The target is a D-fructose-6-phosphate amidotransferase from Alphaproteobacteria, and the sequence used here may represent just one domain of the protein.

Target sequence: MTMKPGYLLLDTVIDDPEGYEDYKAQVVPIVESFGGEYLIRGGDMTVEQDELWQPNRIVLLRFPSVAQAQAFLNSEAYAPIKAVRLANSRATAMVIEGL

The site is mostly helical, with a small nonpolar patch bordered by charged and polar side chains. Against it lies a minibinder of 83 residues.

Starting design: DTLLERILRAMLEQVRAALRIPYRMIRRLRAQLREIEERHGHHHHHNSPEARRIQRRIRFLRRIMNVLAGIYDALDDALIALQ

Co-folded model of the target and the binder:
């Protein structure tokens, strides 16, 4: 039985673009070290319907499992990088089990 | 939204705003460090006394950011538990 992937979805409002670029550069090797892959990283978006919220900038990461996504989020390596994200942006973030 | 939920959200906003201060200071210090490296002819491992002082200040500010991020996480966990 194949392990189901874990997705990390973020919708982000960038408050300080220069600082957010710092976050973007620093986080990639850490994501990769946990087996993560960017499927969407702020691509152009056509909003079909926004009754629940207005989406802003979507990031979608795929990890080998939910456990790996959670391990990334809880890692010592990510903690200081998360602080940079929090300083420069606001987000809704969630981990979702895939098919 | 309950009153407690509104209080927690306000506290989260204050902690996020507080994170901006040490982060902006770090960014300025990093710019100073780059200038020092340029003056010394790109000796990538050169650790002049001036550079070491700046690096110590950056490390201190990173510790402050880590404390603030921990507070943010605790407040966020509390907010999630109420929902």
């Amino acid at each position: 039985m194949t392990m189901k992937p874990g997705y990390l979805l973020l919708d982000t409002v960038i408050d300080d673009p220069e600082g957010y670029e710092d976050y973007k550069a620093q986080v990639v090797p850490i994501v990769e070290s946990f087996g993560g892959e960017y499927l969407i990283r702020g691509g152009d978006m056509t909003v079909e319907q926004d009754e629940l919220w207005q989406p802003n900038r979507i990031v979608l990461l795929r990890f080998p499992s939910v456990a790996q996504a959670q391990a990334f989020l809880n890692s010592e390596a990510y903690a200081p990088i998360k602080a940079v994200r929090l300083a420069n942006s606001r987000a809704t973030a969630m981990v979702i089990e895939g098919l | 939204d309950t009153l407690l939920e509104r209080i927690l959200r306000a506290m989260l906003e204050q902690v996020r705003a507080a994170l901006r201060i040490p982060y902006r200071m770090i960014r300025r210090l990093r710019a100073q460090l780059r200038e020092i490296e340029e003056r010394h002819g790109h000796h990538h491992h050169h650790n002049s006394p001036e550079a070491r002082r700046i690096q110590r200040r950056i490390r201190f500010l990173r510790r402050i950011m880590n404390v603030l991020a921990g507070i943010y996480d605790a407040l966020d966990d509390a907010l999630i538990a109420l929902q």

No experiments inform this account: all structures and effects on binding are predicted by computation.

The starting binder presents two helices. On helix 1, R16, L19 and R20 gather around target L86 and A87, Y23 reaches between target D22 and N88, and R24 and R27 form salt bridges with target D16. On helix 2, M65 and A69 rest on target A83, Y72 lies against target L86, and D73 pairs with target K82. Each design is made from the best one so far, called the template, and compared with it. Substitutions always refer to the binder.

The design R20E+R24A ranks far worse than the starting template. In the template, R20 lies against target A87 and R24 pairs with target D16; the variant cannot be placed reliably on the target. Removing two positive charges and adding a negative one near an acidic surface is a plausible cause, though the two substitutions cannot be judged separately.

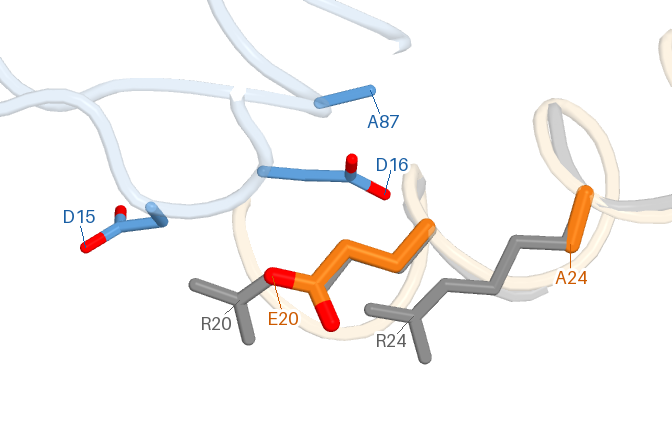
R20E+R24A is laid onto the template's pose near target D15, D16 and A87, with old side chains in gray, new ones in orange and target residues in blue. Throughout, dashed lines are the polar contacts of just the one model drawn; some don't hold up in repeat predictions, and the text doesn't count them.

Y23D ranks better and becomes the template. The tyrosine touched target G19, D22, V84, A87 and N88, with a hydrogen bond to D22. The much smaller aspartate stays against target A87 and hydrogen-bonds to N88, while binder M65 gains contact with target V84. A short polar group apparently can serve better here than a ring that covers more surface.

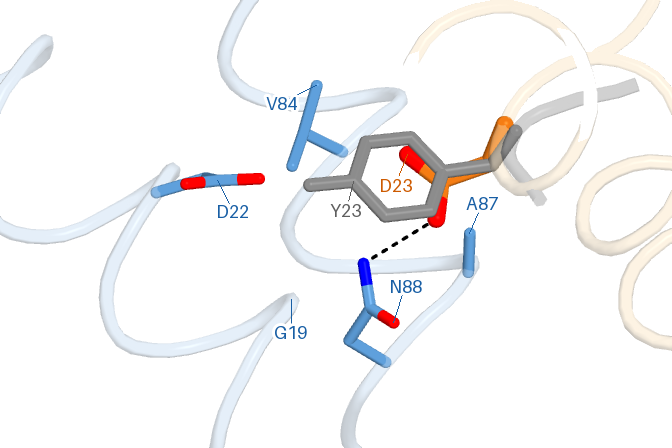
Y23D is shown with target G19, D22, V84, A87 and N88.

D23F+A69L is predicted to be harmful. Phenylalanine recovers much of the tyrosine's footprint but gives up the hydrogen bond to target N88, and position 69 moves from target A83 to A79 and K82. The binder shifts, so that R16 loses a hydrogen bond to the backbone of target L86 and M65 leaves target V84. Either enlarged side chain could be responsible.

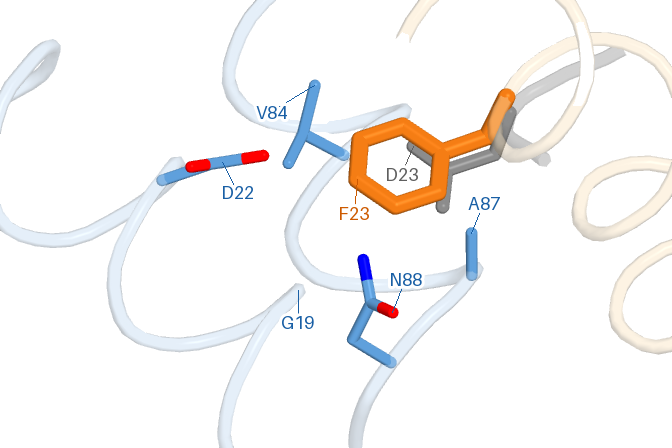
D23F is shown among target G19, D22, V84, A87 and N88.

With D23S+H46D, the design ranks worse. Serine preserves the hydrogen bond to target N88 but no longer rests on A87. Binder position 46 lies in a loop and makes no lasting target contact in either form, so the loss of packing or charge at position 23 is the likelier cause.

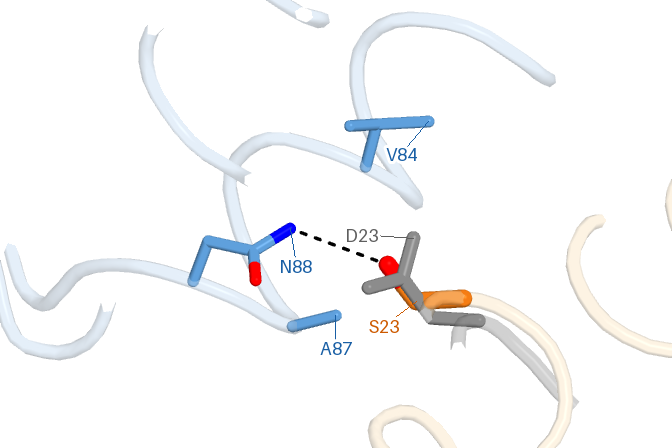
D23S appears beside target V84, A87 and N88.

D23I on its own ranks far worse. Where aspartate engaged target A87 and N88, isoleucine yields no dependable model of the complex. Its branched, nonpolar side chain cannot form a hydrogen bond, which may make it a poor partner for the amide of target N88.

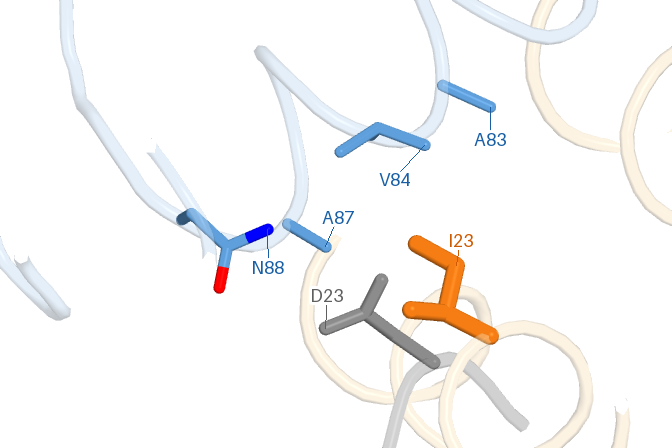
D23I is shown with target A83, V84, A87 and N88.

The substitution D23N is predicted to be harmful. Asparagine has nearly the shape of aspartate and keeps both the contact with target A87 and the hydrogen bond to N88, so contacts do not explain the difference. The negative charge may matter, perhaps by steadying the binder's own neighboring arginines.

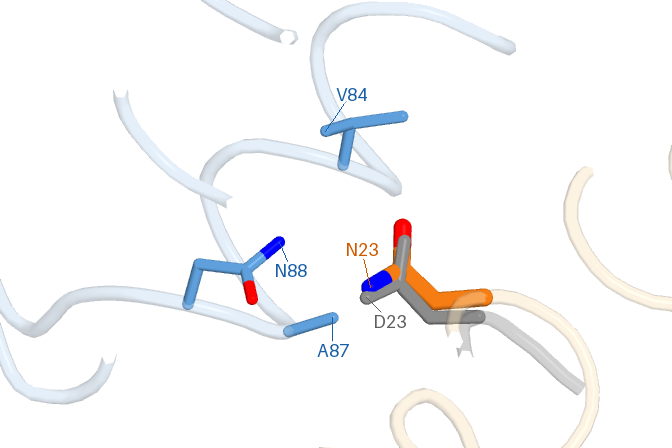
D23N appears next to target V84, A87 and N88.

R16F+L19F ranks far worse. In the template, R16 hydrogen-bonds to the backbone of target L86 and S89 and leans on R90, while L19 covers target L86 and A87. The variant has no trustworthy placement. A phenylalanine side chain cannot donate arginine's hydrogen bonds, and a ring may fit poorly in place of leucine, but neither effect is isolated.

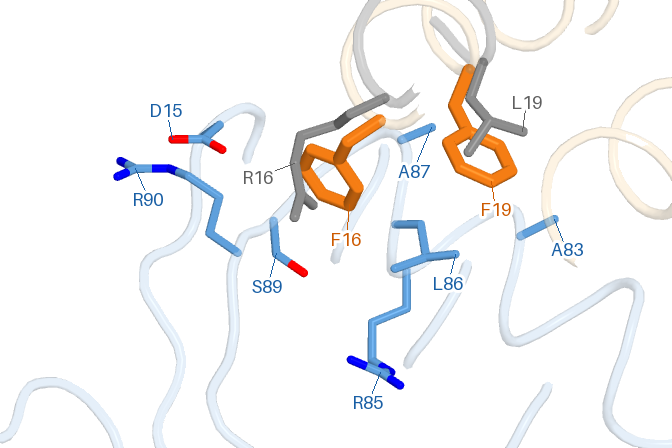
R16F+L19F is laid onto the template's pose near target L86, A87, S89 and R90.

Combining D23N+R30N gives a design that ranks worse. Asparagine 23 again retains the contacts with target A87 and N88, while position 30 loses its glancing approach to target D22 and Q26. Because D23N alone is already unfavorable, the result says little about R30N.

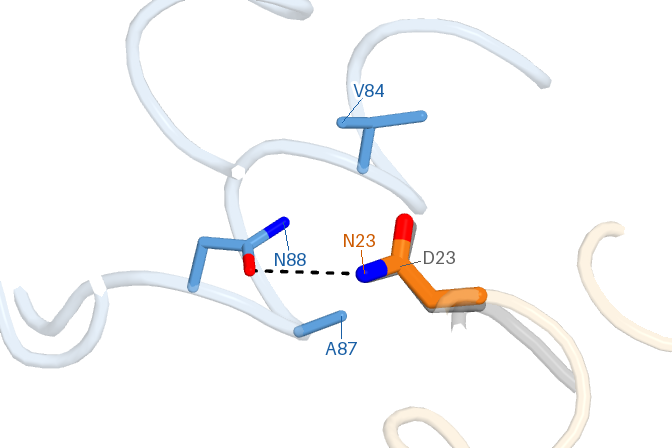
D23N is shown against target V84, A87 and N88.

R20E+D73E is predicted to be very harmful. The template places R20 on target A87 and pairs D73 with target K82, but the variant's position is too uncertain to assign contacts. D73E only lengthens an acidic side chain, whereas R20E reverses a charge and also occurs in an earlier unfavorable pair. Suspicion therefore falls on R20E, without proof.

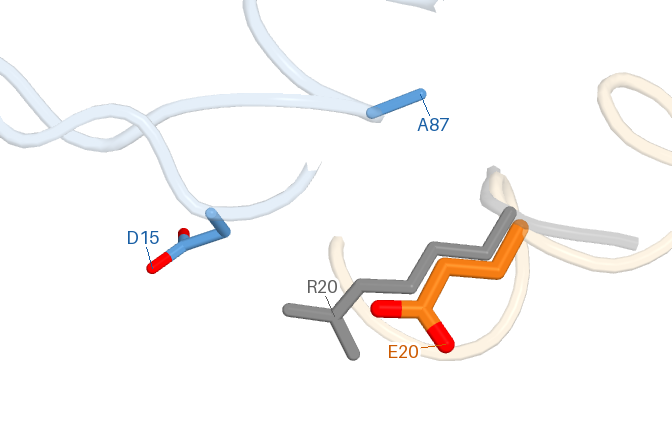
R20E is laid onto the template's pose beside target D15 and A87.

N66V+A69V ranks far better, and both substitutions join Y23D in the template. Position 66, previously touching only target P80, now reaches A79 as well. Position 69 keeps target A83 and adds A79 and K82. Elsewhere, binder L19 meets target A83, R20 hydrogen-bonds to the backbone of target A87, and R62 hydrogen-bonds to target Q26. The compact nonpolar valines probably fill space along the target helix and help seat both binder helices. The credit belongs to the pair.

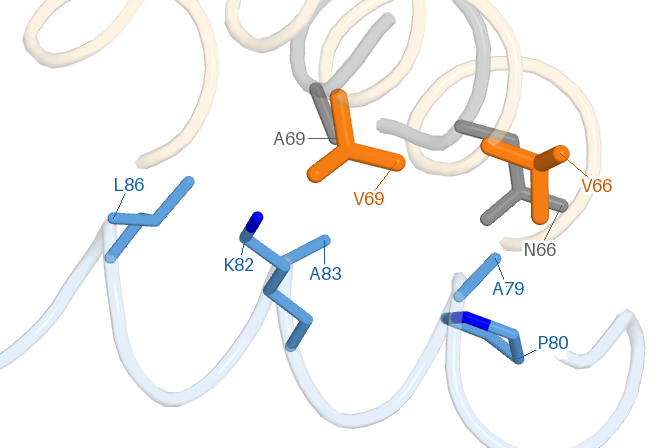
N66V+A69V is shown along target A79, P80, K82, A83 and L86.

Against this template, R16L+R20E ranks far worse. Leucine 16 touches target L86 but cannot replace the hydrogen bonds to the backbone of L86 and S89. Glutamate 20 loses the backbone hydrogen bond to target A87 and only grazes that residue. Binder L19, R24 and R27 also lose their respective contacts with target A87, D16 and D22. One or both arginines thus appear to anchor helix 1.

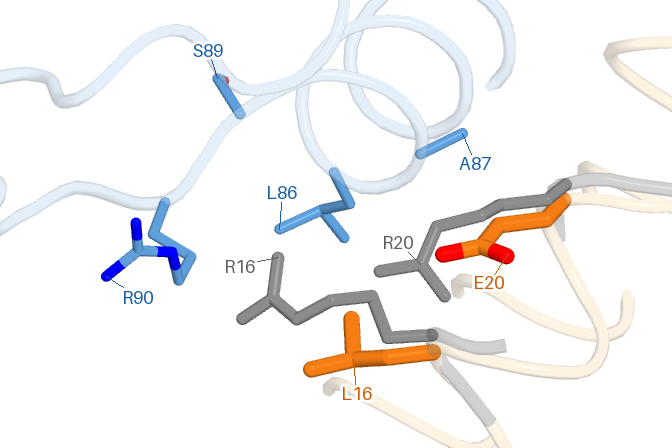
R16L+R20E appears with target L86, A87, S89 and R90.

The pair M65R+V66I is predicted to be strongly harmful. In the template, M65 covers target A83 and V84, and V66 covers target A79 and P80; no convincing complex emerges for the variant. Arginine would bring a charge onto this nonpolar patch, a likely penalty, although crowding by isoleucine could contribute.

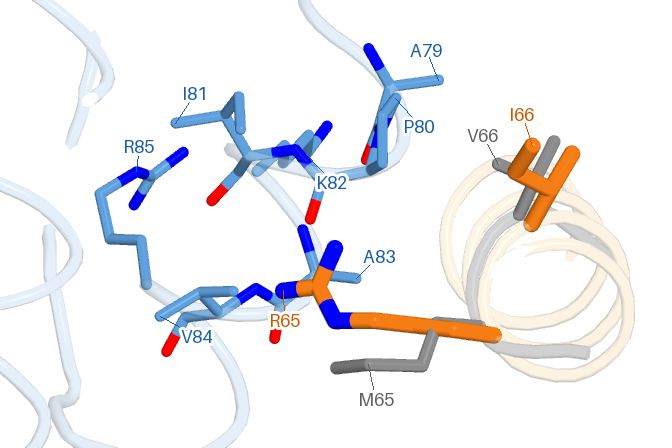
M65R+V66I is laid onto the template's pose near target A79, P80, A83 and V84.

A51G ranks about the same, and the template is retained. This helix 2 position has no persistent target contact as either residue. Glycine generally destabilizes helices, and binder R27 loses contact with target D22, yet neither registers as a clear cost.

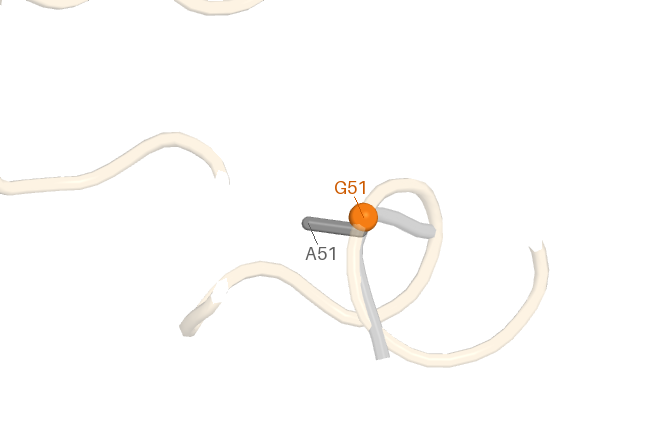
A51G is shown with no target residue close enough to draw.

P22Y is predicted to be harmless, but brings no gain and is not kept. Neither side chain engages the target steadily from this position in helix 1. Binder R20 and R62 lose their hydrogen bonds to target A87 and Q26, and R27 leaves target D22, suggesting that some modelled contacts are dispensable.

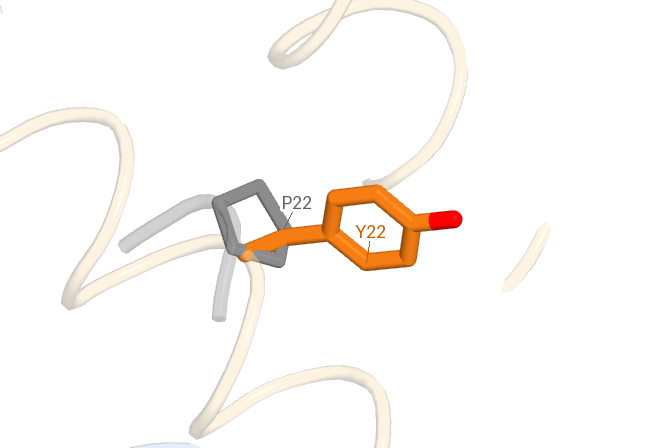
P22Y is shown without any target residue in drawing range.

The design D23F+V69I ranks far worse. Phenylalanine exchanges the contact with target A87 and the hydrogen bond to N88 for packing against G19, D22, V84 and N88. Isoleucine keeps target K82 and A83 but trades A79 for L86. Binder R24 loses its salt bridge to target D16, and R27 and R62 part from target D22 and Q26. Added bulk may disturb the fit, but since both substitutions of position 69 larger than valine accompany D23F, its size limit remains uncertain.

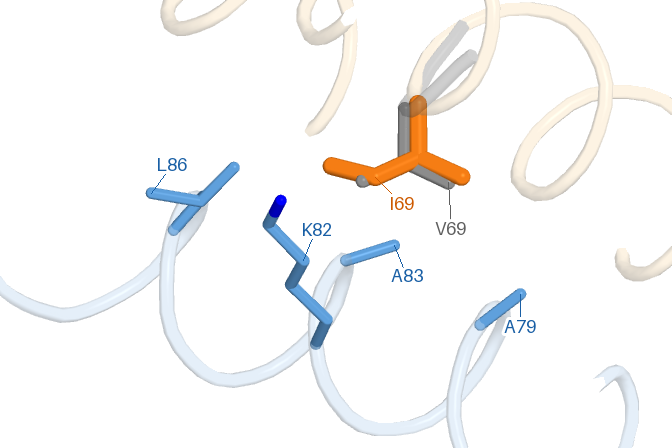
V69I is shown with target A79, K82, A83 and L86.

S48I leaves the ranking essentially unchanged and is not carried forward. This loop position makes no stable target contact before or after. Binder R24 gains a hydrogen bond to target N88 and R62 loses contact with target P80, both away from the substitution.

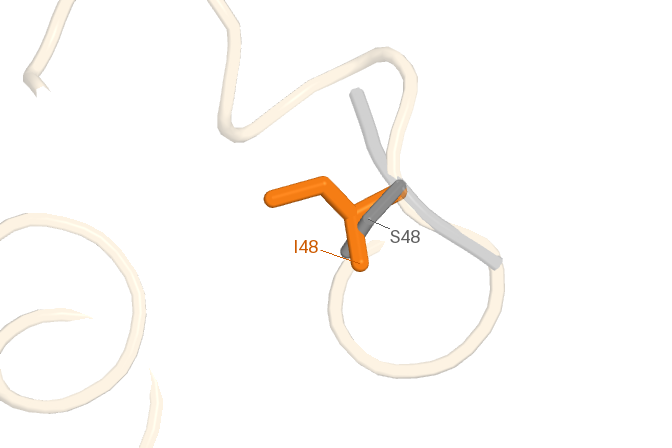
S48I is shown with no target residue near enough to include.

The best design overall is Y23D+N66V+A69V, which ranks far better than the start and has a confidently predicted interface.

Final design: DTLLERILRAMLEQVRAALRIPDRMIRRLRAQLREIEERHGHHHHHNSPEARRIQRRIRFLRRIMVVLVGIYDALDDALIALQ

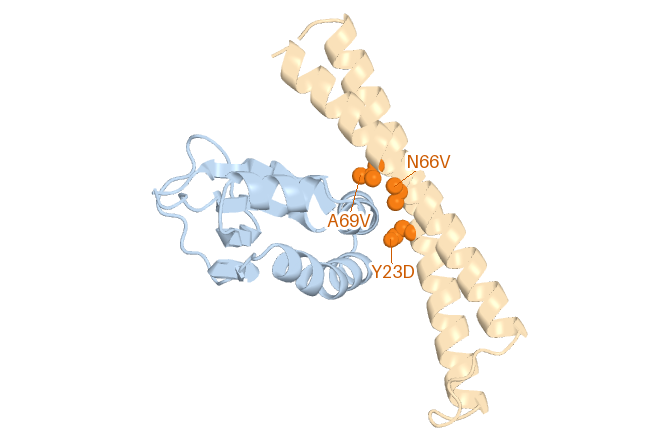
The whole final complex shows the target in pale blue and the binder in pale orange, with the side chains of Y23D+N66V+A69V as orange spheres.

For this target, the predictions favor a nonpolar center with a polar rim. Binder L19, M65, V66, V69 and Y72 cover the target helix from A79 to A87, with compact valines favored jointly at 66 and 69. At the rim, arginines at binder positions 16 and 20 donate hydrogen bonds to the target backbone, those at 24 and 27 meet the acidic patch of target D16 and E18, R62 reaches target Q26, and D73 pairs with target K82. Binder position 23, facing target A87 and N88, has the most direct evidence: aspartate outranks tyrosine, asparagine and isoleucine in single substitutions.

The predictions argue against bulky nonpolar residues at binder position 23 and, on the less direct evidence of paired substitutions, against glutamate at 20, nonpolar replacements for R16, and arginine at 65. Single substitutions away from the interface, at 22, 48 and 51, offer no predicted benefit.